Changing an antibody Fv against the TOC75-3 POTRA domain

The target is the POTRA domain of chloroplastic TOC75-3 from Arabidopsis thaliana: TWQSADRFRCINVGLMVQSKPIEMDSDMTDKEKLEYYRSLEKDYKRRIDRARPCLLPAPVYGEVMQMLRDQGKVSARLLQRIRDRVQKWYHDEGYACAQVVNFGNLNTKEVVCEVVEG

The starting Fv (heavy chain H:, light chain L:, each numbered sequentially; target residues take no prefix): VH: QVQLQESGPGLVKPSQTLSLTCSFSGFSLSTRPIGLGWIRQPSGKGLEWLAYIYGPRTRYYNPSLKSRLTISKDTSKNQVSLKITSVTAADTAVYFCARGEGNGYDYWGQGTLVTVSS VL: DIQMTQSTSSLSASVGDRVTITCRASQRVDSFVAWYQQKPGKAVKLLIYYADTLESGVPSRFSGSGSGTDYTLTISSLQQEDFATYFCQQSFSASFTFGQGTKLEIK

This is the structural model for those sequences.
């Protein structure tokens, strides 16, 4: 499980290919591991700041934010519920191939949902 | 540039169906993320939201009026229509259409008065 | 269904005054709040969306604030053209409810 969150952001990522960060070596010191994770967080924040938002209408954002509020801590089951709700809106709207492909920022107050709209 | 114009019957008898049309220019409802809503205002009273149409299949209706409301669009004519069935004197109001991206309505028509009277 | 309450239906103030108009939601709406200005004979104008974001072309004397259930519209130095009725609206739920309005009278 992750920490509780009270904000939700949905971004349209498309099929972007991004540079893979250097794999974390099992021999890294605790300090080196921390610096690596901080670098990944910084890169991710920059990427989500540049991304286009999802097509979701405001009430669907409201439903997801209510789920986050009701559940306290973020869990895999909660993320699956969010995925299902977001995909349902897209599929009902006619985006038959739209998929939630990732969740980011999972140890922050703002959960980021990443969608390929098709 | 963006313009919205409501048209309606002016006078409607009780129990009949009220049909309203919003004709617009300067934007397209197929352009993400724009939708169109209907709002009414009885004389000397506040604004009452009625319906909102967004994308191919997303439609929202005021829950207290939902059984009487139908919103539809004709993209070939750049028109959105609202029907209200079984009207009574309580439906006498100025009816507005408005454009919005789900966060607020940034352009409004001037409104059209509809009076329900025998 | 989310109710939006503007507790003051009419408010009088003088040019130059700082004016606040309040709006309370019956449940949390998490900044999904817009503010509108309505003047007789003119189209309704969007002032603020997302609780605190100023719409393009709106004078900077207008500002919005609030969170959760409590939201305010502030006019920092009232001008004569600000005589109007002001409405809040929530978009958190699919009922998109308006407040009942606050009429601002200049005097």
């Amino acid at each position: 499980t992750w920490q509780s969150a009270d904000r939700f952001r949905c971004i349209n990522v498309g099929l972007m290919v991004q540079s893979k960060p250097i794999e974390m070596d099992s021999d890294m010191t605790d300090k080196e591991k921390l610096e690596y994770y901080r670098s990944l967080e910084k890169d991710y924040k920059r990427r989500i700041d540049r991304a286009r938002p999802c097509l979701l209408p405001a009430p669907v954002y409201g439903e997801v934010m209510q789920m986050l509020r009701d559940q306290g801590k973020v869990s895999a089951r909660l993320l699956q519920r969010i995925r299902d709700r977001v995909q349902k809106w897209y599929h009902d709207e006619g985006y038959a191939c739209a998929q939630v492909v990732n969740f980011g920022n999972l140890n922050t107050k703002e959960v980021v949902c990443e969608v390929v709209e098709g | 540039q963006v313009q919205l114009q409501e048209s309606g019957p002016g006078l409607v008898k009780p129990s009949q169906t009220l049909s309203l049309t919003c004709s617009f220019s300067g934007f397209s409802l197929s352009t993400r993320p724009i939708g169109l809503g209907w709002i009414r205002q009885p004389s000397g009273k506040g604004l009452e939201w009625l319906a909102y149409i967004y994308g191919p299949r997303t439609r929202y209706y005021n829950p207290s009026l939902k059984s009487r409301l139908t919103i539809s669009k004709d993209t070939s004519k750049n028109q959105v229509s609202l029907k209200i069935t079984s009207v009574t004197a309580a439906d006498t109001a100025v009816y507005f259409c408005a454009r919005g991206e789900g966060n607020g309505y940034d352009y409004w028509g001037q409104g059209t008065l509809v009076t329900v009277s025998s | 269904d989310i109710q939006m309450t503007q507790s003051t239906s009419s408010l009088s103030a003088s040019v130059g005054d700082r004016v606040t108009i309040t709006c309370r939601a019956s449940q949390r709406v998490d900044s999904f709040v817009a503010w509108y200005q309505q003047k007789p004979g003119k189209a309704v104008k969007l002032l603020i969306y997302y609780a605190d974001t100023l719409e393009s072309g709106v004078p900077s004397r207008f500002s919005g604030s609030g969170s959760g259930t409590d939201y305010t519209l502030t006019i920092s130095s009232l001008q004569q053209e600000d005589f109007a009725t002001y409405f809040c609206q929530q978009s958190f739920s699919a009922s998109f409810t308006f407040g009942q309005g606050t009429k601002l009278e200049i005097k």

Every structure and binding effect described here is computed, not measured.

What does H:Pro56Ile/H:Thr58Ser do in CDR-H2?

Result: Predicted binding is greatly reduced. In the parent, the best design so far, H:Pro56 rests against target Glu93, and H:Thr58 hydrogen-bonds to Trp89 and Glu93. The variant cannot be placed reliably on the target, so its contacts are unknown and neither change can be singled out.

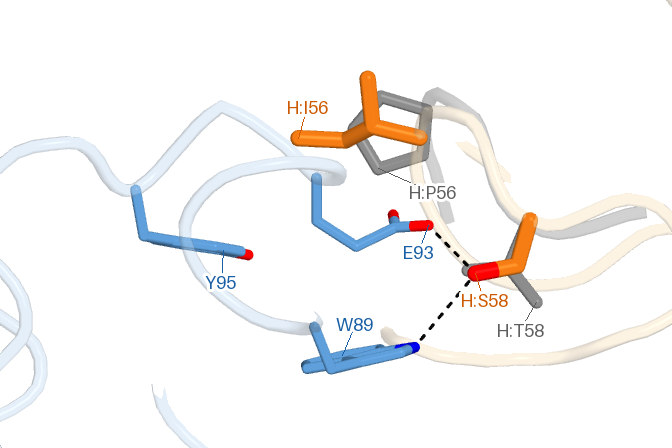
H:Pro56Ile/H:Thr58Ser near target Trp89, Glu93 and Tyr95, with old side chains gray, new ones orange and target residues blue. Here and below, any dashes link polar atoms that lie close in one sampled model; only those that persist from model to model count as bonds in the text.

How does H:Arg32Met/L:Asp30Met fare in CDR-H1 and CDR-L1?

Result: The calculation strongly disfavors it. The parent has salt bridges from H:Arg32 to target Glu117 and from L:Asp30 to target Arg69. Methionine can form neither, which may explain the loss, though the variant gives no dependable structure to inspect.

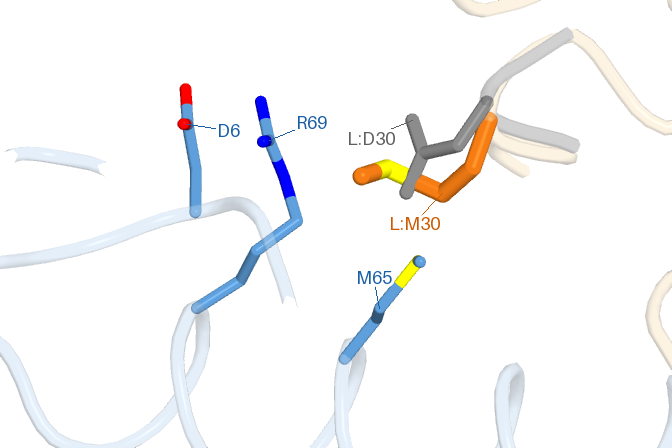
L:Asp30Met with target Asp6, Met65 and Arg69.

What follows from L:Asp30Gln/L:Ser91Tyr?

Result: The modelled interaction gets weaker. Glutamine still lies against target Met65, but the salt bridge to Arg69 becomes a hydrogen bond. In CDR-L3, L:Tyr91 packs against target Ala58, which serine only grazes. Either the lost charge or the added bulk could be responsible.

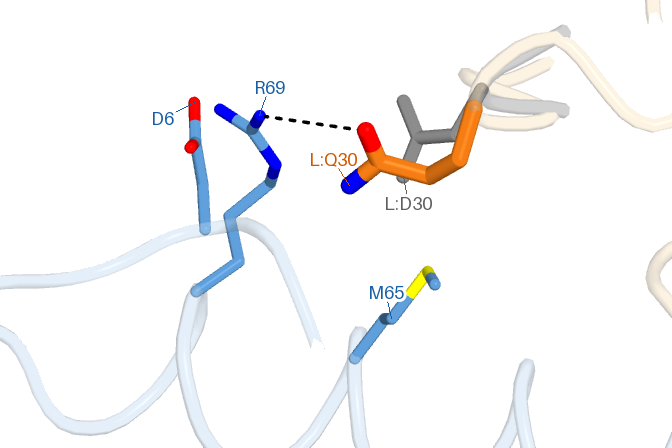
L:Asp30Gln with target Asp6, Met65 and Arg69.

What happens with H:Gly55Tyr in CDR-H2?

Result: The variant is inferior by the score. Glycine scarcely reaches target Glu93, whereas tyrosine settles against Leu55. Elsewhere, L:Arg28 loses its packing with target Arg69, and L:Phe32 with Tyr61, so the local gain may cost some light-chain fit.

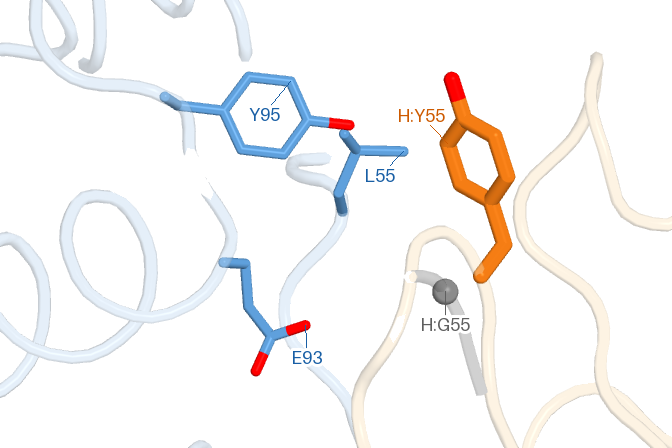
H:Gly55Tyr beside target Leu55, Glu93 and Tyr95.

How does L:Phe32Leu/L:Ser91Val compare with the parent?

Result: Predicted binding is sharply reduced. The CDR-L1 phenylalanine lies across target Ala58, Tyr61 and Met65, while leucine only brushes Met65. L:Val91, like serine, hardly meets the target. Losing the ring's broad contact with this helix is a plausible cause, but the changes are not separated.

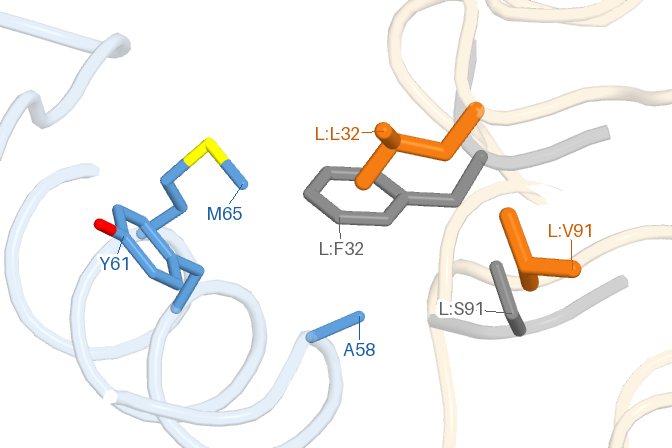
L:Phe32Leu/L:Ser91Val facing target Ala58, Tyr61 and Met65.

What is the effect of H:Pro56Arg?

Result: It is favored by the calculation and becomes the parent. Arginine keeps proline's packing against target Glu93, reaches Tyr95 and hydrogen-bonds to the Gly94 backbone. Its own backbone, which has the NH that proline lacks, bonds to Glu93. These bonds, and a positive charge near an acidic helix end, probably account for the gain.

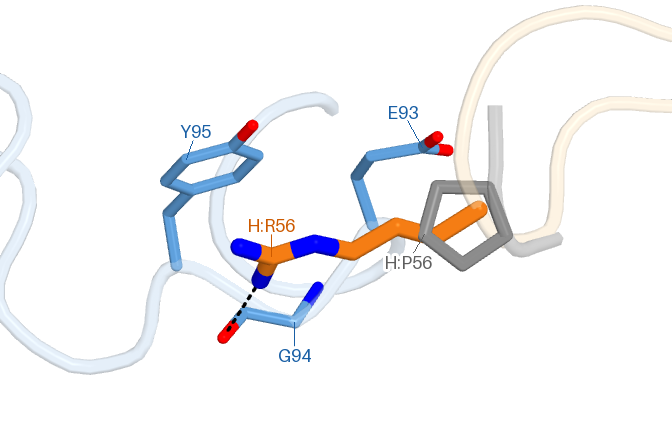
H:Pro56Arg with target Glu93, Gly94 and Tyr95.

What does H:Arg56Tyr/H:Arg57His do to this new parent?

Result: The modelled interaction gets slightly weaker. Both positions keep their backbone bonds to target Glu93, and histidine packs there as arginine does. Tyrosine, however, gives up the Gly94 bond and the packing with Glu93 and Tyr95, which may explain the small decline.

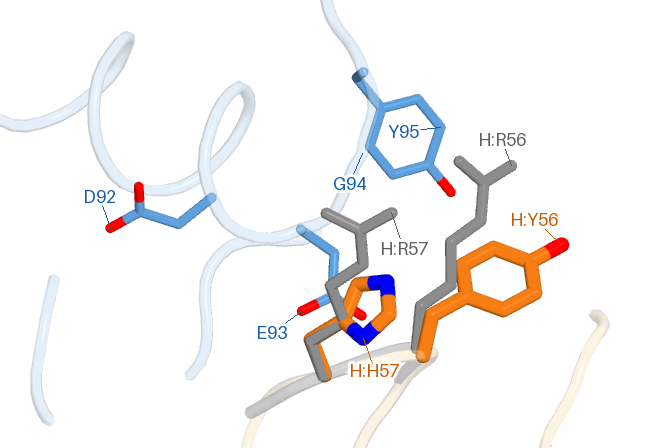
H:Arg56Tyr/H:Arg57His along target Asp92, Glu93, Gly94 and Tyr95.

How does L:Phe92Tyr fare in CDR-L3?

Result: Predicted binding is essentially unchanged, and the parent stays. The ring still covers target Gly62 and Met65, and tyrosine adds hydrogen bonds to the side chain and backbone of Gln66. These may merely repay the cost of taking the hydroxyl out of water.

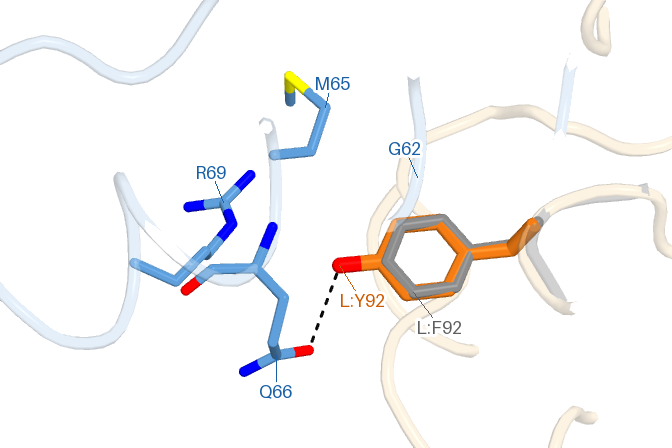
L:Phe92Tyr with target Gly62, Met65, Gln66 and Arg69.

What comes of H:Arg57Lys/H:Thr58Ser?

Result: The variant is far inferior by the score. Lysine packs against target Asp92 instead of Glu93, while serine keeps threonine's hydrogen bonds. H:Arg56 loses its packing with target Tyr95, and H:Tyr60 with Pro57, although CDR-L1 gains contacts. CDR-H2 may sit less snugly.

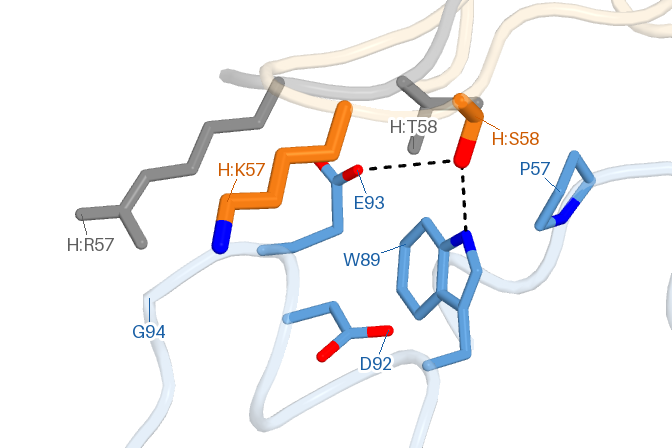
H:Arg57Lys/H:Thr58Ser among target Pro57, Trp89, Asp92, Glu93 and Gly94.

And H:Arg57Lys alone?

Result: Predicted binding is reduced, though less severely. Lysine again shifts to target Asp92, and H:Arg56 again leaves Tyr95. The comparison suggests that H:Thr58Ser adds to the previous loss, perhaps because threonine's methyl group steadies the loop.

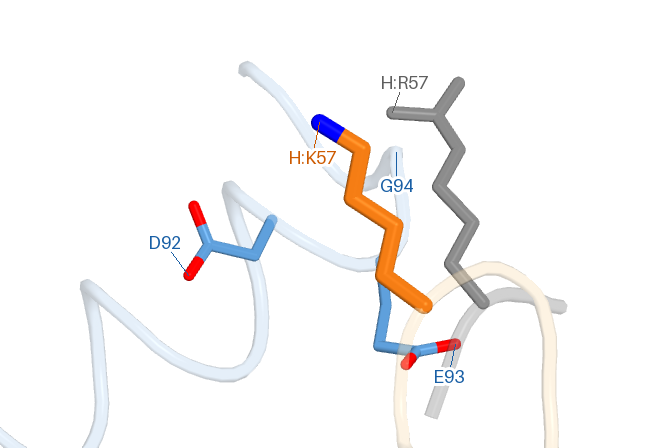
H:Arg57Lys with target Asp92, Glu93 and Gly94.

What does H:Gly55Tyr do now that H:Arg56 is present?

Result: The calculation has no clear preference, so glycine stays. Where glycine makes almost no contact, tyrosine packs against target Leu55 and Tyr95 and hydrogen-bonds to the latter. The earlier light-chain losses do not recur, suggesting that this change's effect depends on its neighbor.

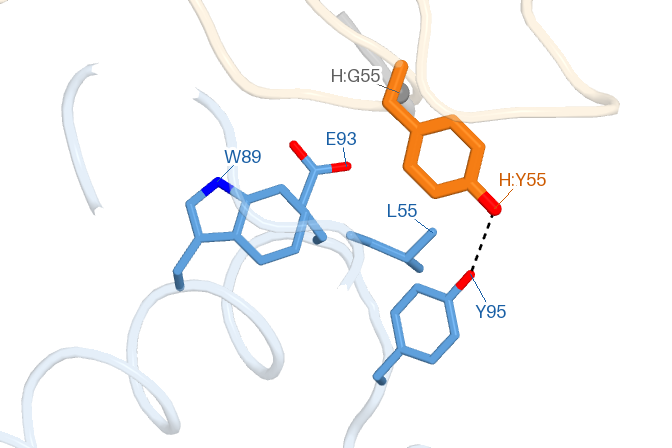
H:Gly55Tyr with target Leu55, Trp89, Glu93 and Tyr95.

How does H:Gly102Ile/L:Ala94Val fare in CDR-H3 and CDR-L3?

Result: The modelled interaction gets much weaker. Isoleucine adds packing against target Ala58 and Tyr61, and valine keeps alanine's contact with Pro59. Yet other heavy-chain residues lose packing with target Leu55, Pro57 and Glu93. Extra bulk at either site may push the Fv out of position.

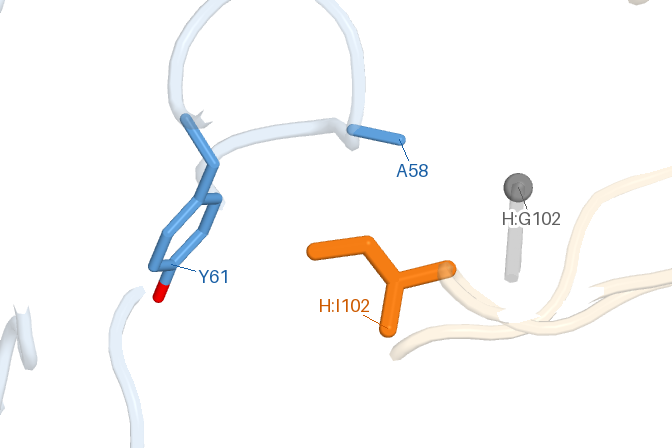
H:Gly102Ile beside target Ala58 and Tyr61.

What happens with H:Arg57His alone?

Result: It is about level with the parent by the score and is not kept. Histidine retains the backbone bond to target Glu93 and trades packing there for a bond to the Asp92 backbone. This points to H:Arg56Tyr as the likelier cause of the earlier slight loss.

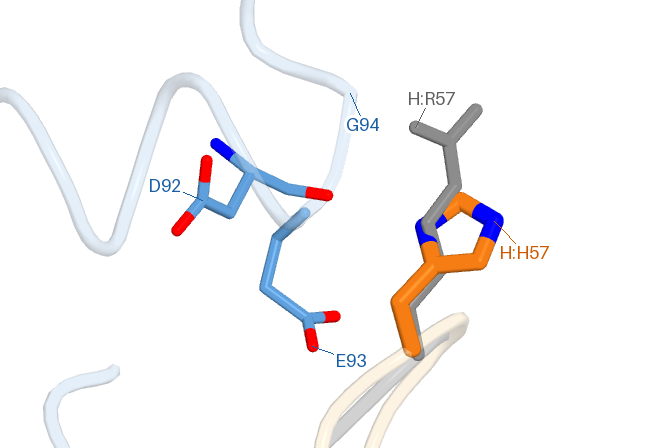
H:Arg57His with target Asp92, Glu93 and Gly94.

And H:Arg57Asn?

Result: Predicted binding is about unchanged, so arginine remains. Asparagine makes the same bonds to target Asp92 and Glu93 as histidine, suggesting that this position does not need a positive charge.

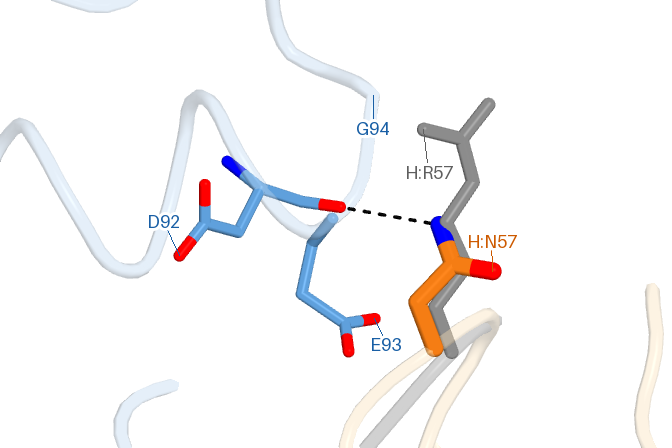
H:Arg57Asn with target Asp92, Glu93 and Gly94.

What does H:Asn103Phe do in CDR-H3?

Result: The variant is slightly superior by the score and becomes the parent. Asparagine only skims target Ala58, whereas phenylalanine packs against it, and L:Phe32 gains contact with Gly62. Covering a small nonpolar patch plausibly gives this small benefit.

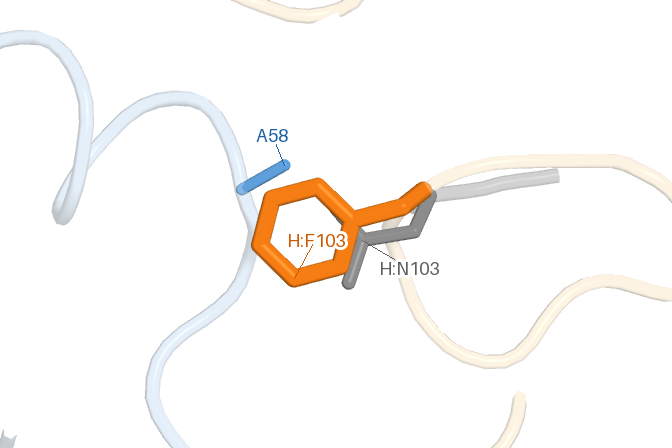
H:Asn103Phe beside target Ala58.

How does H:Arg57Lys fare on this parent?

Result: The modelled interaction holds about steady, and the change is not kept. Lysine retains only the backbone bond to target Glu93, losing the packing there and a bond to Asp92. The contacts do not explain why it is tolerated this time.

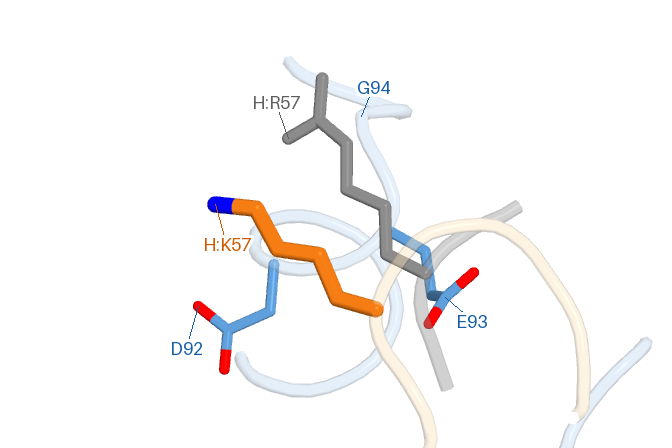
H:Arg57Lys near target Asp92, Glu93 and Gly94.

What is the effect of L:Ser31Pro/L:Phe92Tyr?

Result: Predicted binding is improved, and both changes are kept. Serine has no consistent contact, while proline packs against target Arg7 and Met65 and may stiffen CDR-L1. Tyrosine still covers target Gly62 and Met65, adds packing with Gln66 and hydrogen-bonds to Gln66 and Arg69. Its neutral result alone on an earlier parent suggests that proline or the pairing matters, but proline is not tested separately.

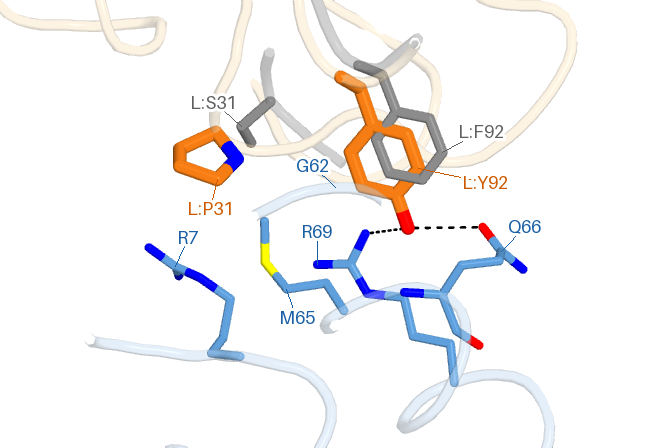
L:Ser31Pro/L:Phe92Tyr with target Arg7, Gly62, Met65, Gln66 and Arg69.

The best design overall carries H:Pro56Arg/H:Asn103Phe/L:Ser31Pro/L:Phe92Tyr, and the calculation strongly favors it over the start.

Its sequence: VH: QVQLQESGPGLVKPSQTLSLTCSFSGFSLSTRPIGLGWIRQPSGKGLEWLAYIYGRRTRYYNPSLKSRLTISKDTSKNQVSLKITSVTAADTAVYFCARGEGFGYDYWGQGTLVTVSS VL: DIQMTQSTSSLSASVGDRVTITCRASQRVDPFVAWYQQKPGKAVKLLIYYADTLESGVPSRFSGSGSGTDYTLTISSLQQEDFATYFCQQSYSASFTFGQGTKLEIK

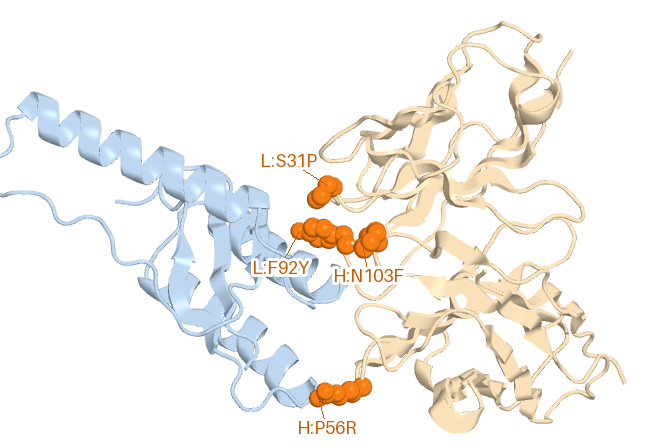
The whole final complex, with the target pale blue, the Fv pale orange and the changed side chains as orange spheres.

The predictions favor a binder that holds two patches. At target Trp89 to Tyr95, they favor hydrogen bonding from CDR-H2, with arginine at H:56 and probably threonine at H:58. H:57 bonds through its backbone and accepts arginine, histidine or asparagine, while lysine is less dependable. H:Tyr54 and H:Tyr60, never varied, pack around target Pro57.

Along the target helix from Ala58 to Arg69, they favor aromatic packing edged by polar contacts: L:Phe32, H:Phe103 for a slight gain, and L:Pro31 together with L:Tyr92, with L:Asp30 opposite Arg69.

The predictions disfavor variants that remove the charge at L:30, shrink L:32, replace H:Thr58 with serine, enlarge L:91, or enlarge H:102 and L:94 together, although each of these cautions comes from paired changes. Extra contacts alone do not ensure better predicted binding, especially when existing ones are lost elsewhere.